Client: The target is an HNH endonuclease from Nocardia, possibly just one domain of it: MTVHPSPKNLAKDFVRQTLPKVQPRRRKPRNPGESKTRKLVRKRSGGWCEICGAARAESVHHRRNRSQGGPWTASNCVATCGDGTRGCHGWVGRRPAAAHDSGFHLEHGEIPAKTAIVSGLHGHVLLDDFGGMKPAKGGAA

The starting minibinder is: MSWEEALREQYGLDPSEDEAFFEALDAFLALLKRSGSGEFTREERAEYLREFREALREARRRRRRR

Backbone model:
Amino acid sequence: MTVHPSPKNLAKDFVRQTLPKVQPRRRKPRNPGESKTRKLVRKRSGGWCEICGAARAESVHHRRNRSQGGPWTASNCVATCGDGTRGCHGWVGRRPAAAHDSGFHLEHGEIPAKTAIVSGLHGHVLLDDFGGMKPAKGGAA
Amino acid sequence: MSWEEALREQYGLDPSEDEAFFEALDAFLALLKRSGSGEFTREERAEYLREFREALREARRRRRRR
């Protein structure tokens, strides 16, 4: 049984002594959260854009951007039509103030699961990390 | 239906009219934020999609002239 421990332990193995000090990341963990989250978002959205509700989703938008540490979680991700330059996904980048007002763009310190979205598909909802949602305010039954 | 197909078939917009789409989306989501709470009923979704279509039509008119 061949076990490949963490990168810190690669030096103990001395894999032919070719890289004694600097170890490139040969065994990076995959991001299993990405695949799980994509499935949850697809199920939640039914394949429709969660911003406008009027077109098929073609991309996934991070409400808190990945460059700012935004995670692959279902509360932080929404299905969007278009791509980074077109459609609702492009709209977020071109109109960040409006996207913030609607909950699709988050600033540091804002928690996705506690910040409602104004969705053309769902209405005014909070998203959880399990692919569910609930009314942002006490809706009438 | 893709974004481009939706722009052309359901909203009567050329894909080159991205700014009209963005203006209409701004207005639509602002309307939703003011008028409703909670998840959509079927009737609410139908009404709001009609409002979105009207917003797109108005944005198209503004960008063509006047």

Consultant: Every structure and binding outcome here is computed; none is measured.

Client: Is it correct that the binder variant W3→F + S37→I outperforms the starting design?

Consultant: Correct, it is predicted to, and both swaps carry forward. W3 has no stable contact, whereas F3 lies against target C81, G82 and G87, and binder E4 gains a salt bridge to target R86. Position 37 only grazes the target either way, so the smaller ring fitting this glycine-rich surface is the likelier cause.

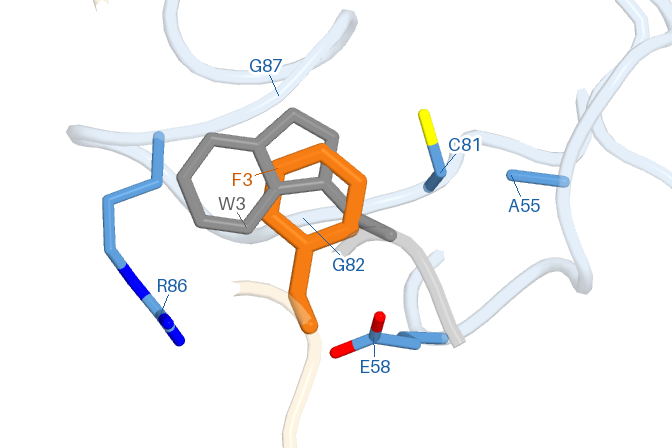
W3→F near target C81, G82 and G87, with the old side chain gray, the new one orange and target residues blue. Each close-up shows one of several predicted models, with close polar atoms joined by dashes; the discussion ignores those that don't recur across predictions.

Client: Is binding gained or reduced with G38→N + F40→V?

Consultant: Sharply reduced, in the prediction. N38 touches target P135 but lacks glycine's backbone hydrogen bonding to target H124 and K137. V40 loses the backbone bond to target H122. The binder's loop seems to depend on this main-chain pairing.

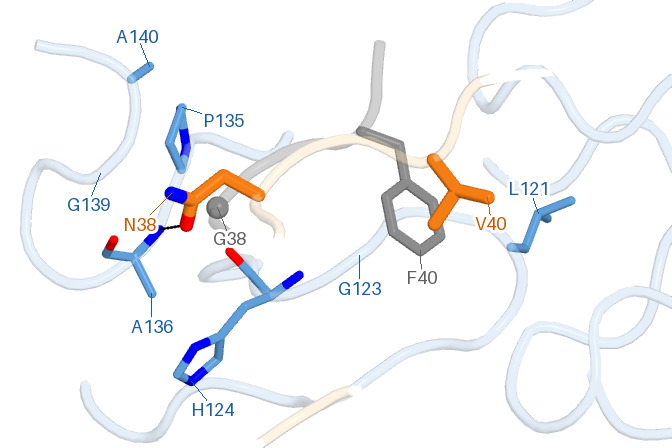
G38→N + F40→V near target L121, H124 and P135.

Client: Would F3→Y + K33→H make a stronger or weaker candidate?

Consultant: Neither; it looks equivalent in the model, so neither swap is kept. Y3 still covers target G82 and G87. H33 keeps lysine's contact with target V118 but drops its hydrogen bond to the target's D101 backbone, which may be dispensable.

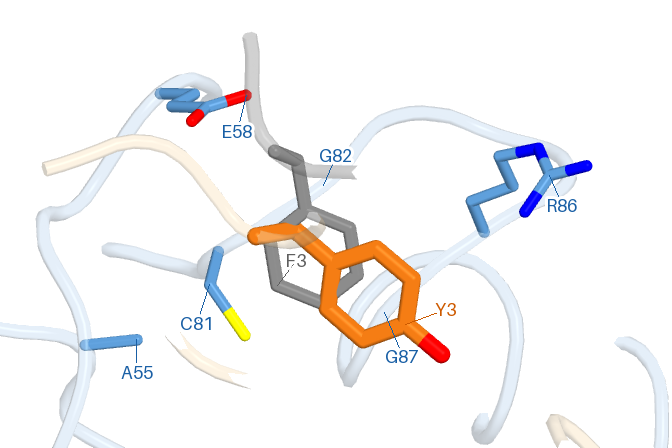
F3→Y near target E58, G82 and G87.

Client: Is L29→K + I37→S + G38→I + F52→I worse than the best design so far?

Consultant: Yes, it is predicted to be far worse, with no reliable placement on the target. L29 had rested on target W91, and F52 on target C52 and A54. A charge in that nonpolar contact or a stiffer loop could hurt, but the swaps cannot be separated.

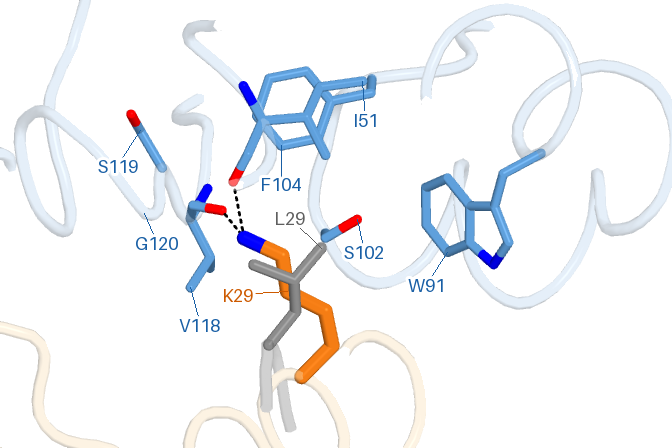
L29→K near target W91, F104 and V118.

Client: Label L25→I + I37→L as gain, loss or neutral.

Consultant: A large predicted loss. L25, in the second helix, nestles among target I51, C52, C88 and W91; I25 reaches only C88 and W91. Although L37 picks up target V118, the binder shifts and loosens its loop contacts. Isoleucine's branching may fit poorly at 25.

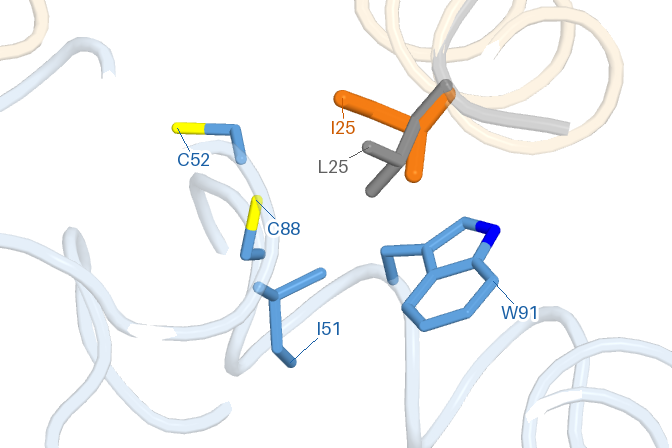
L25→I among target I51, C52, C88 and W91.

Client: Is binding worse or better with F3→Y + E39→L?

Consultant: Neither; predicted binding is about unchanged, and the pair is dropped. L39 adds target M133 to the contacts with V125 and P135, but the binder shifts and Y3 retains only target C81. The effects may cancel.

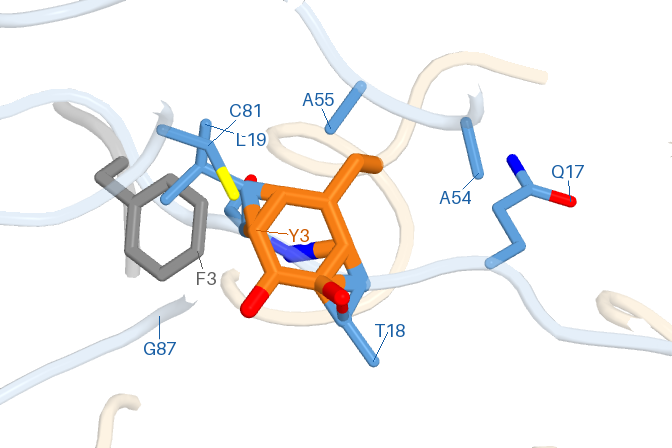
F3→Y near target C81 and G87, with the old binder laid onto the new pose.

Client: Is it correct that A6→Q + F40→P outperforms the best design so far?

Consultant: Correct, according to the prediction, and both stay. The contacts hardly explain it: Q6 has no consistent partner, and P40 touches only target H122, where phenylalanine spanned G120 to G123. Proline may steady the loop.

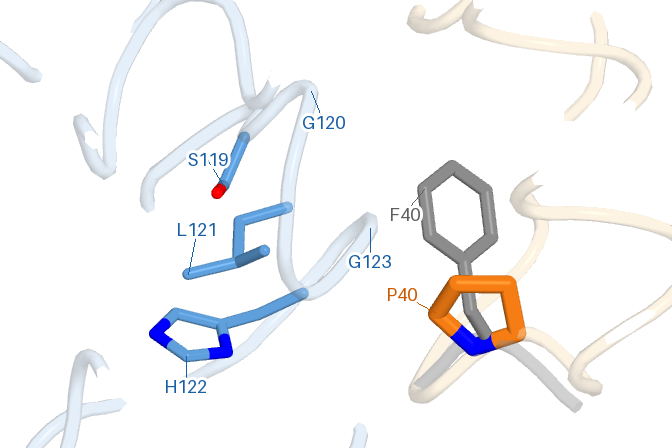
F40→P beside target G120, L121 and H122.

Client: Is binding gained or reduced with D26→E + R42→P?

Consultant: Greatly reduced in the model, which finds no dependable pose. D26 had a hydrogen bond to target W91 and a salt bridge to target R95. R42 had no stable contact, but proline might distort the third helix. Either swap could be responsible.

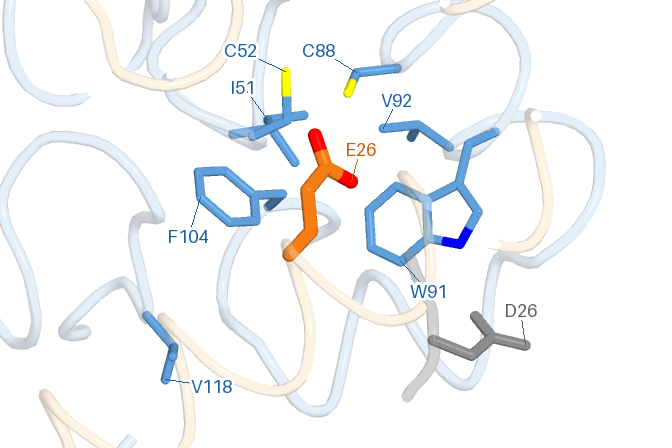
D26→E near target W91, with the variant laid onto the earlier design's pose.

Client: Would I37→H + E39→L make a stronger or weaker candidate?

Consultant: Stronger, the prediction suggests, and both carry forward. Positions 37 and 39 keep their backbone bonds to target H124 and H122, while L39 extends from target P135 onto V125 and M133. Leucine suits that greasy patch, though its earlier pairing was neutral, so H37 or the changed loop may contribute.

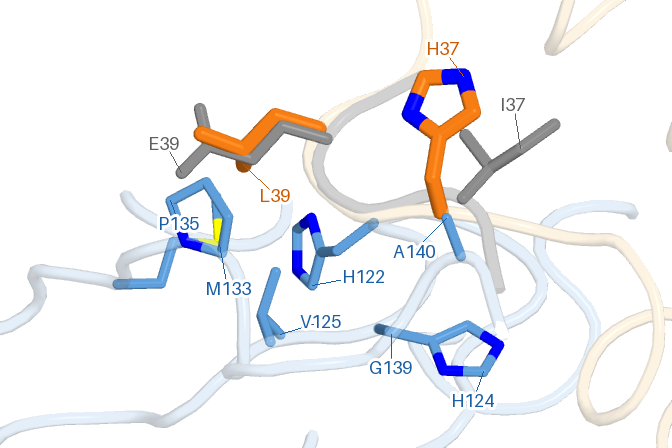
I37→H + E39→L near target H124, V125, M133 and P135.

Client: Is E4→D + L32→V worse than the best design so far?

Consultant: No, it is predicted to be equivalent, and is not adopted. The shorter acid still pairs with target R86. V32 keeps the backbone bond to target H124 and adds contact with target V118, without evident benefit.

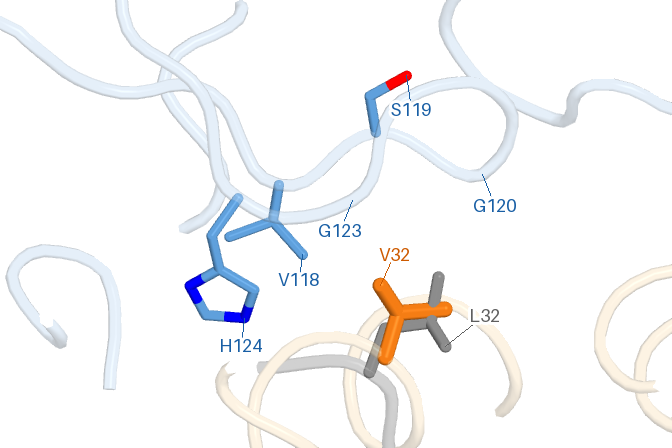
L32→V near target V118 and H124.

Client: Label L49→E + F52→V as gain, loss or neutral.

Consultant: A heavy loss, as modelled. Both third-helix positions let go of target A54, and binder L39 loses its backbone bond to target H122. A charged side chain and a shorter one probably cover this alanine poorly.

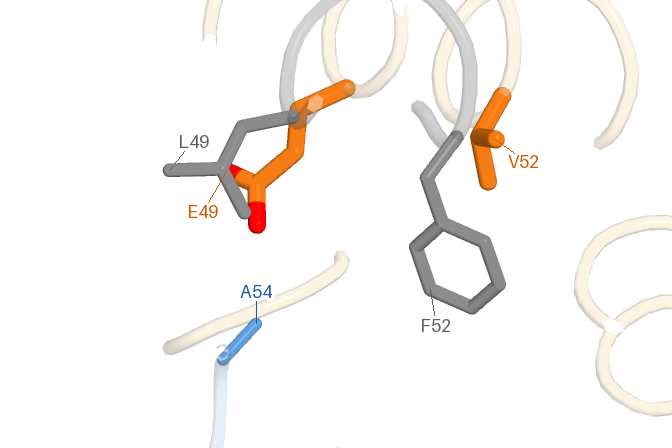
L49→E + F52→V near target A54, with the old binder laid onto the new pose.

Client: Is binding worse or better with D18→E + G38→A?

Consultant: Neither; the prediction is about level, so neither is kept. E18 trades a salt bridge with target R86 for a hydrogen bond to the target's G87 backbone. A38 rests on target P135, so this loop seems to have room for a methyl group.

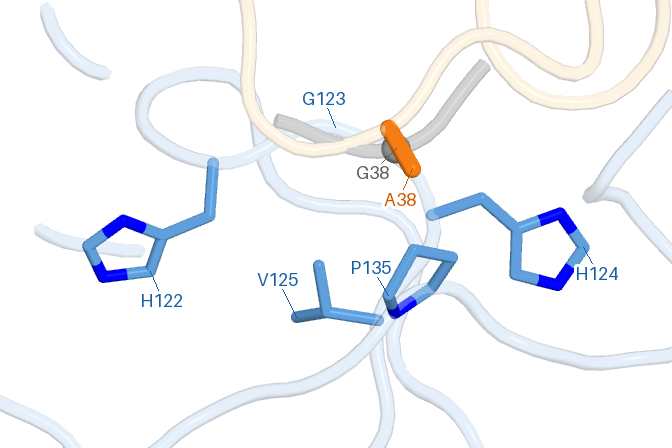
G38→A near target H124 and P135.

Client: Is it correct that E4→D + L7→M + D26→E + L32→V outperforms the best design so far?

Consultant: Correct, it is predicted to, and all four stay. D4 and V32 were neutral together, which points toward the other two. M7 only brushes target A54 and A55. The longer E26 keeps aspartate's bonds to target W91 and R95 while also lying against W91 and A98, making it the likelier contributor. This also casts suspicion on R42→P in the earlier pair.

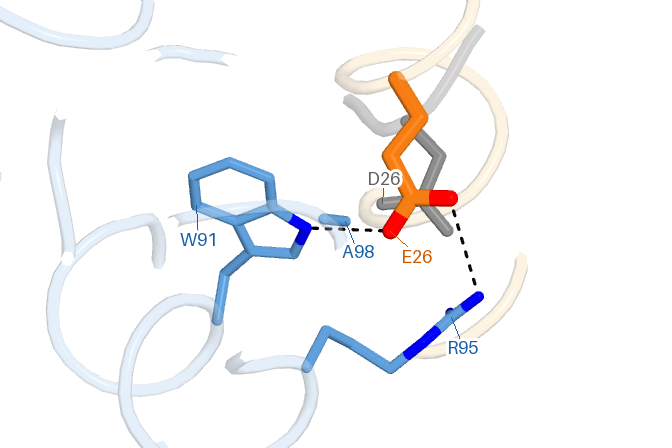
D26→E beside target W91, R95 and A98.

Client: Is binding gained or reduced with M7→N + E26→A + K33→P + L39→E?

Consultant: Much reduced, by prediction, and the binder shifts. A26 loses target W91, R95 and A98, E39 only skims target H122 and M133, and N7 has no stable partner. P33 leaves target V118 and may bend the second helix. Several causes are plausible.

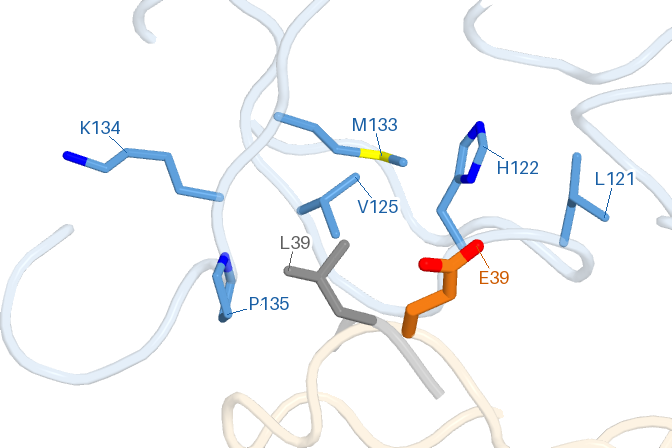
L39→E near target V125, M133 and P135.

Client: Would K33→E + L39→Q make a stronger or weaker candidate?

Consultant: Far weaker, it seems, with no convincing predicted pose. Glutamine is a polar replacement on the target's V125, M133 and P135 patch, and E33 reverses a charge beside target V118. Either could matter.

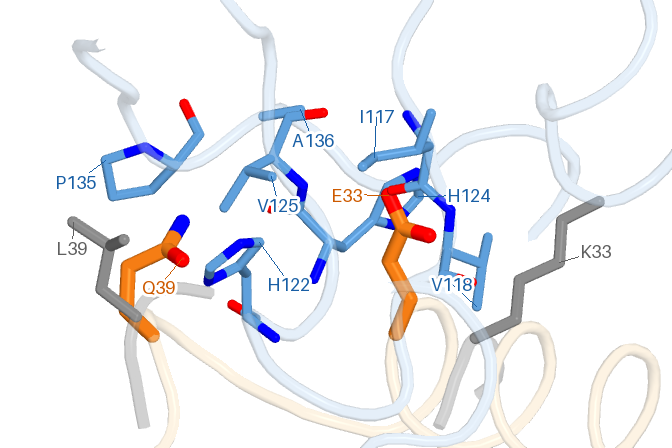
K33→E + L39→Q near target V118, V125 and P135, with the variant laid onto the earlier design's pose.

Client: Is F3→T + F28→Y worse than the best design so far?

Consultant: Yes, it is predicted to be worse. T3 hydrogen-bonds to target D83 but gives up target C81, G87 and E58. Y28 adds a hydrogen bond to the target's G120 backbone. The new bonds may not repay the lost ring at 3.

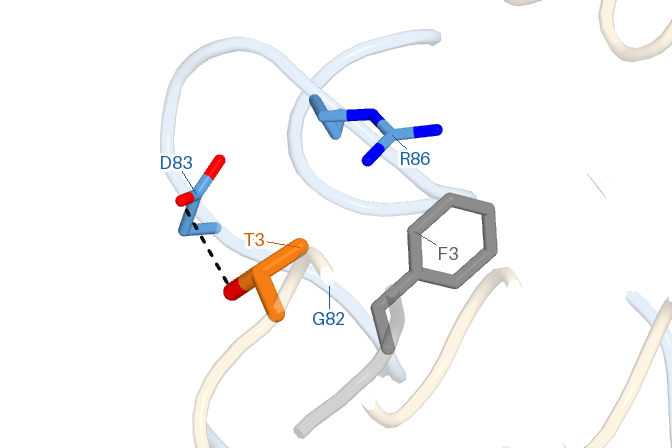
F3→T near target G82, D83 and R86, with the old binder laid onto the new pose.

Client: Label Q6→W + K33→T as gain, loss or neutral.

Consultant: A predicted loss. Q6 by now touches target A55 and hydrogen-bonds to the target's R56 backbone, whereas W6 touches only target A54. T33 trades target V118 for H124. Either lost contact might explain it.

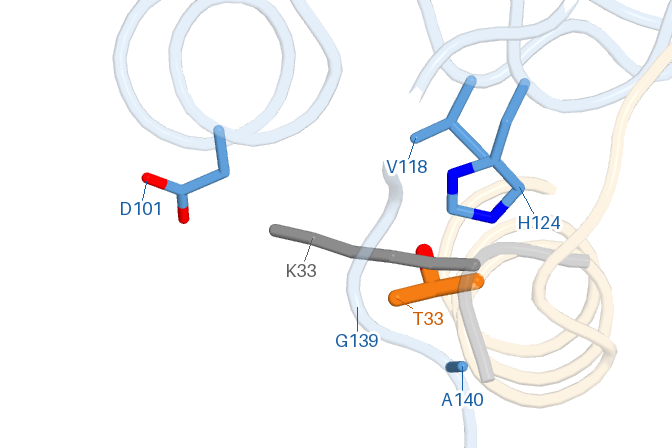
K33→T near target V118 and H124.

Client: Which design is best overall?

Consultant: The one combining W3→F + E4→D + A6→Q + L7→M + D26→E + L32→V + S37→H + E39→L + F40→P. It is predicted to bind far better than the start, with a confidently modelled interface: MSFDEQMREQYGLDPSEDEAFFEALEAFLALVKRSGHGLPTREERAEYLREFREALREARRRRRRR

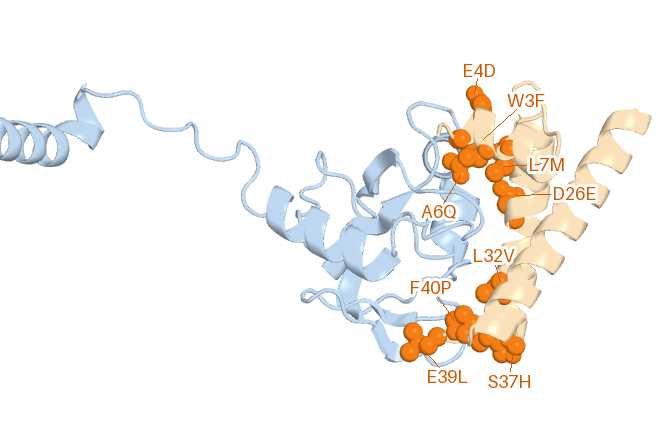
The final complex, with the target pale blue, the binder pale orange and side chains that differ from the start as orange spheres.

Client: What does this target want from a binder?

Consultant: The predictions favor a nonpolar second-helix face: F21, F22 and L25 over target C88 and W91, with L29 and V32 on target V118. Acids at binder positions 4, 18, 19 and 26 meet target R86, R94 and R95, with glutamate's extra reach apparently useful at 26.

They also favor an aromatic ring at binder position 3, glutamine at 6, and large hydrophobic residues at 49 and 52 over target A54. The binder's loop does best pairing its backbone with target H122 and H124, with a small residue at 38, leucine at 39 and proline at 40.

Since swaps always came in groups, the warnings are inferences: avoid proline in the helices, isoleucine at 25, bulk at 38, charges at 29 or 49, and a return to polar residues at 39.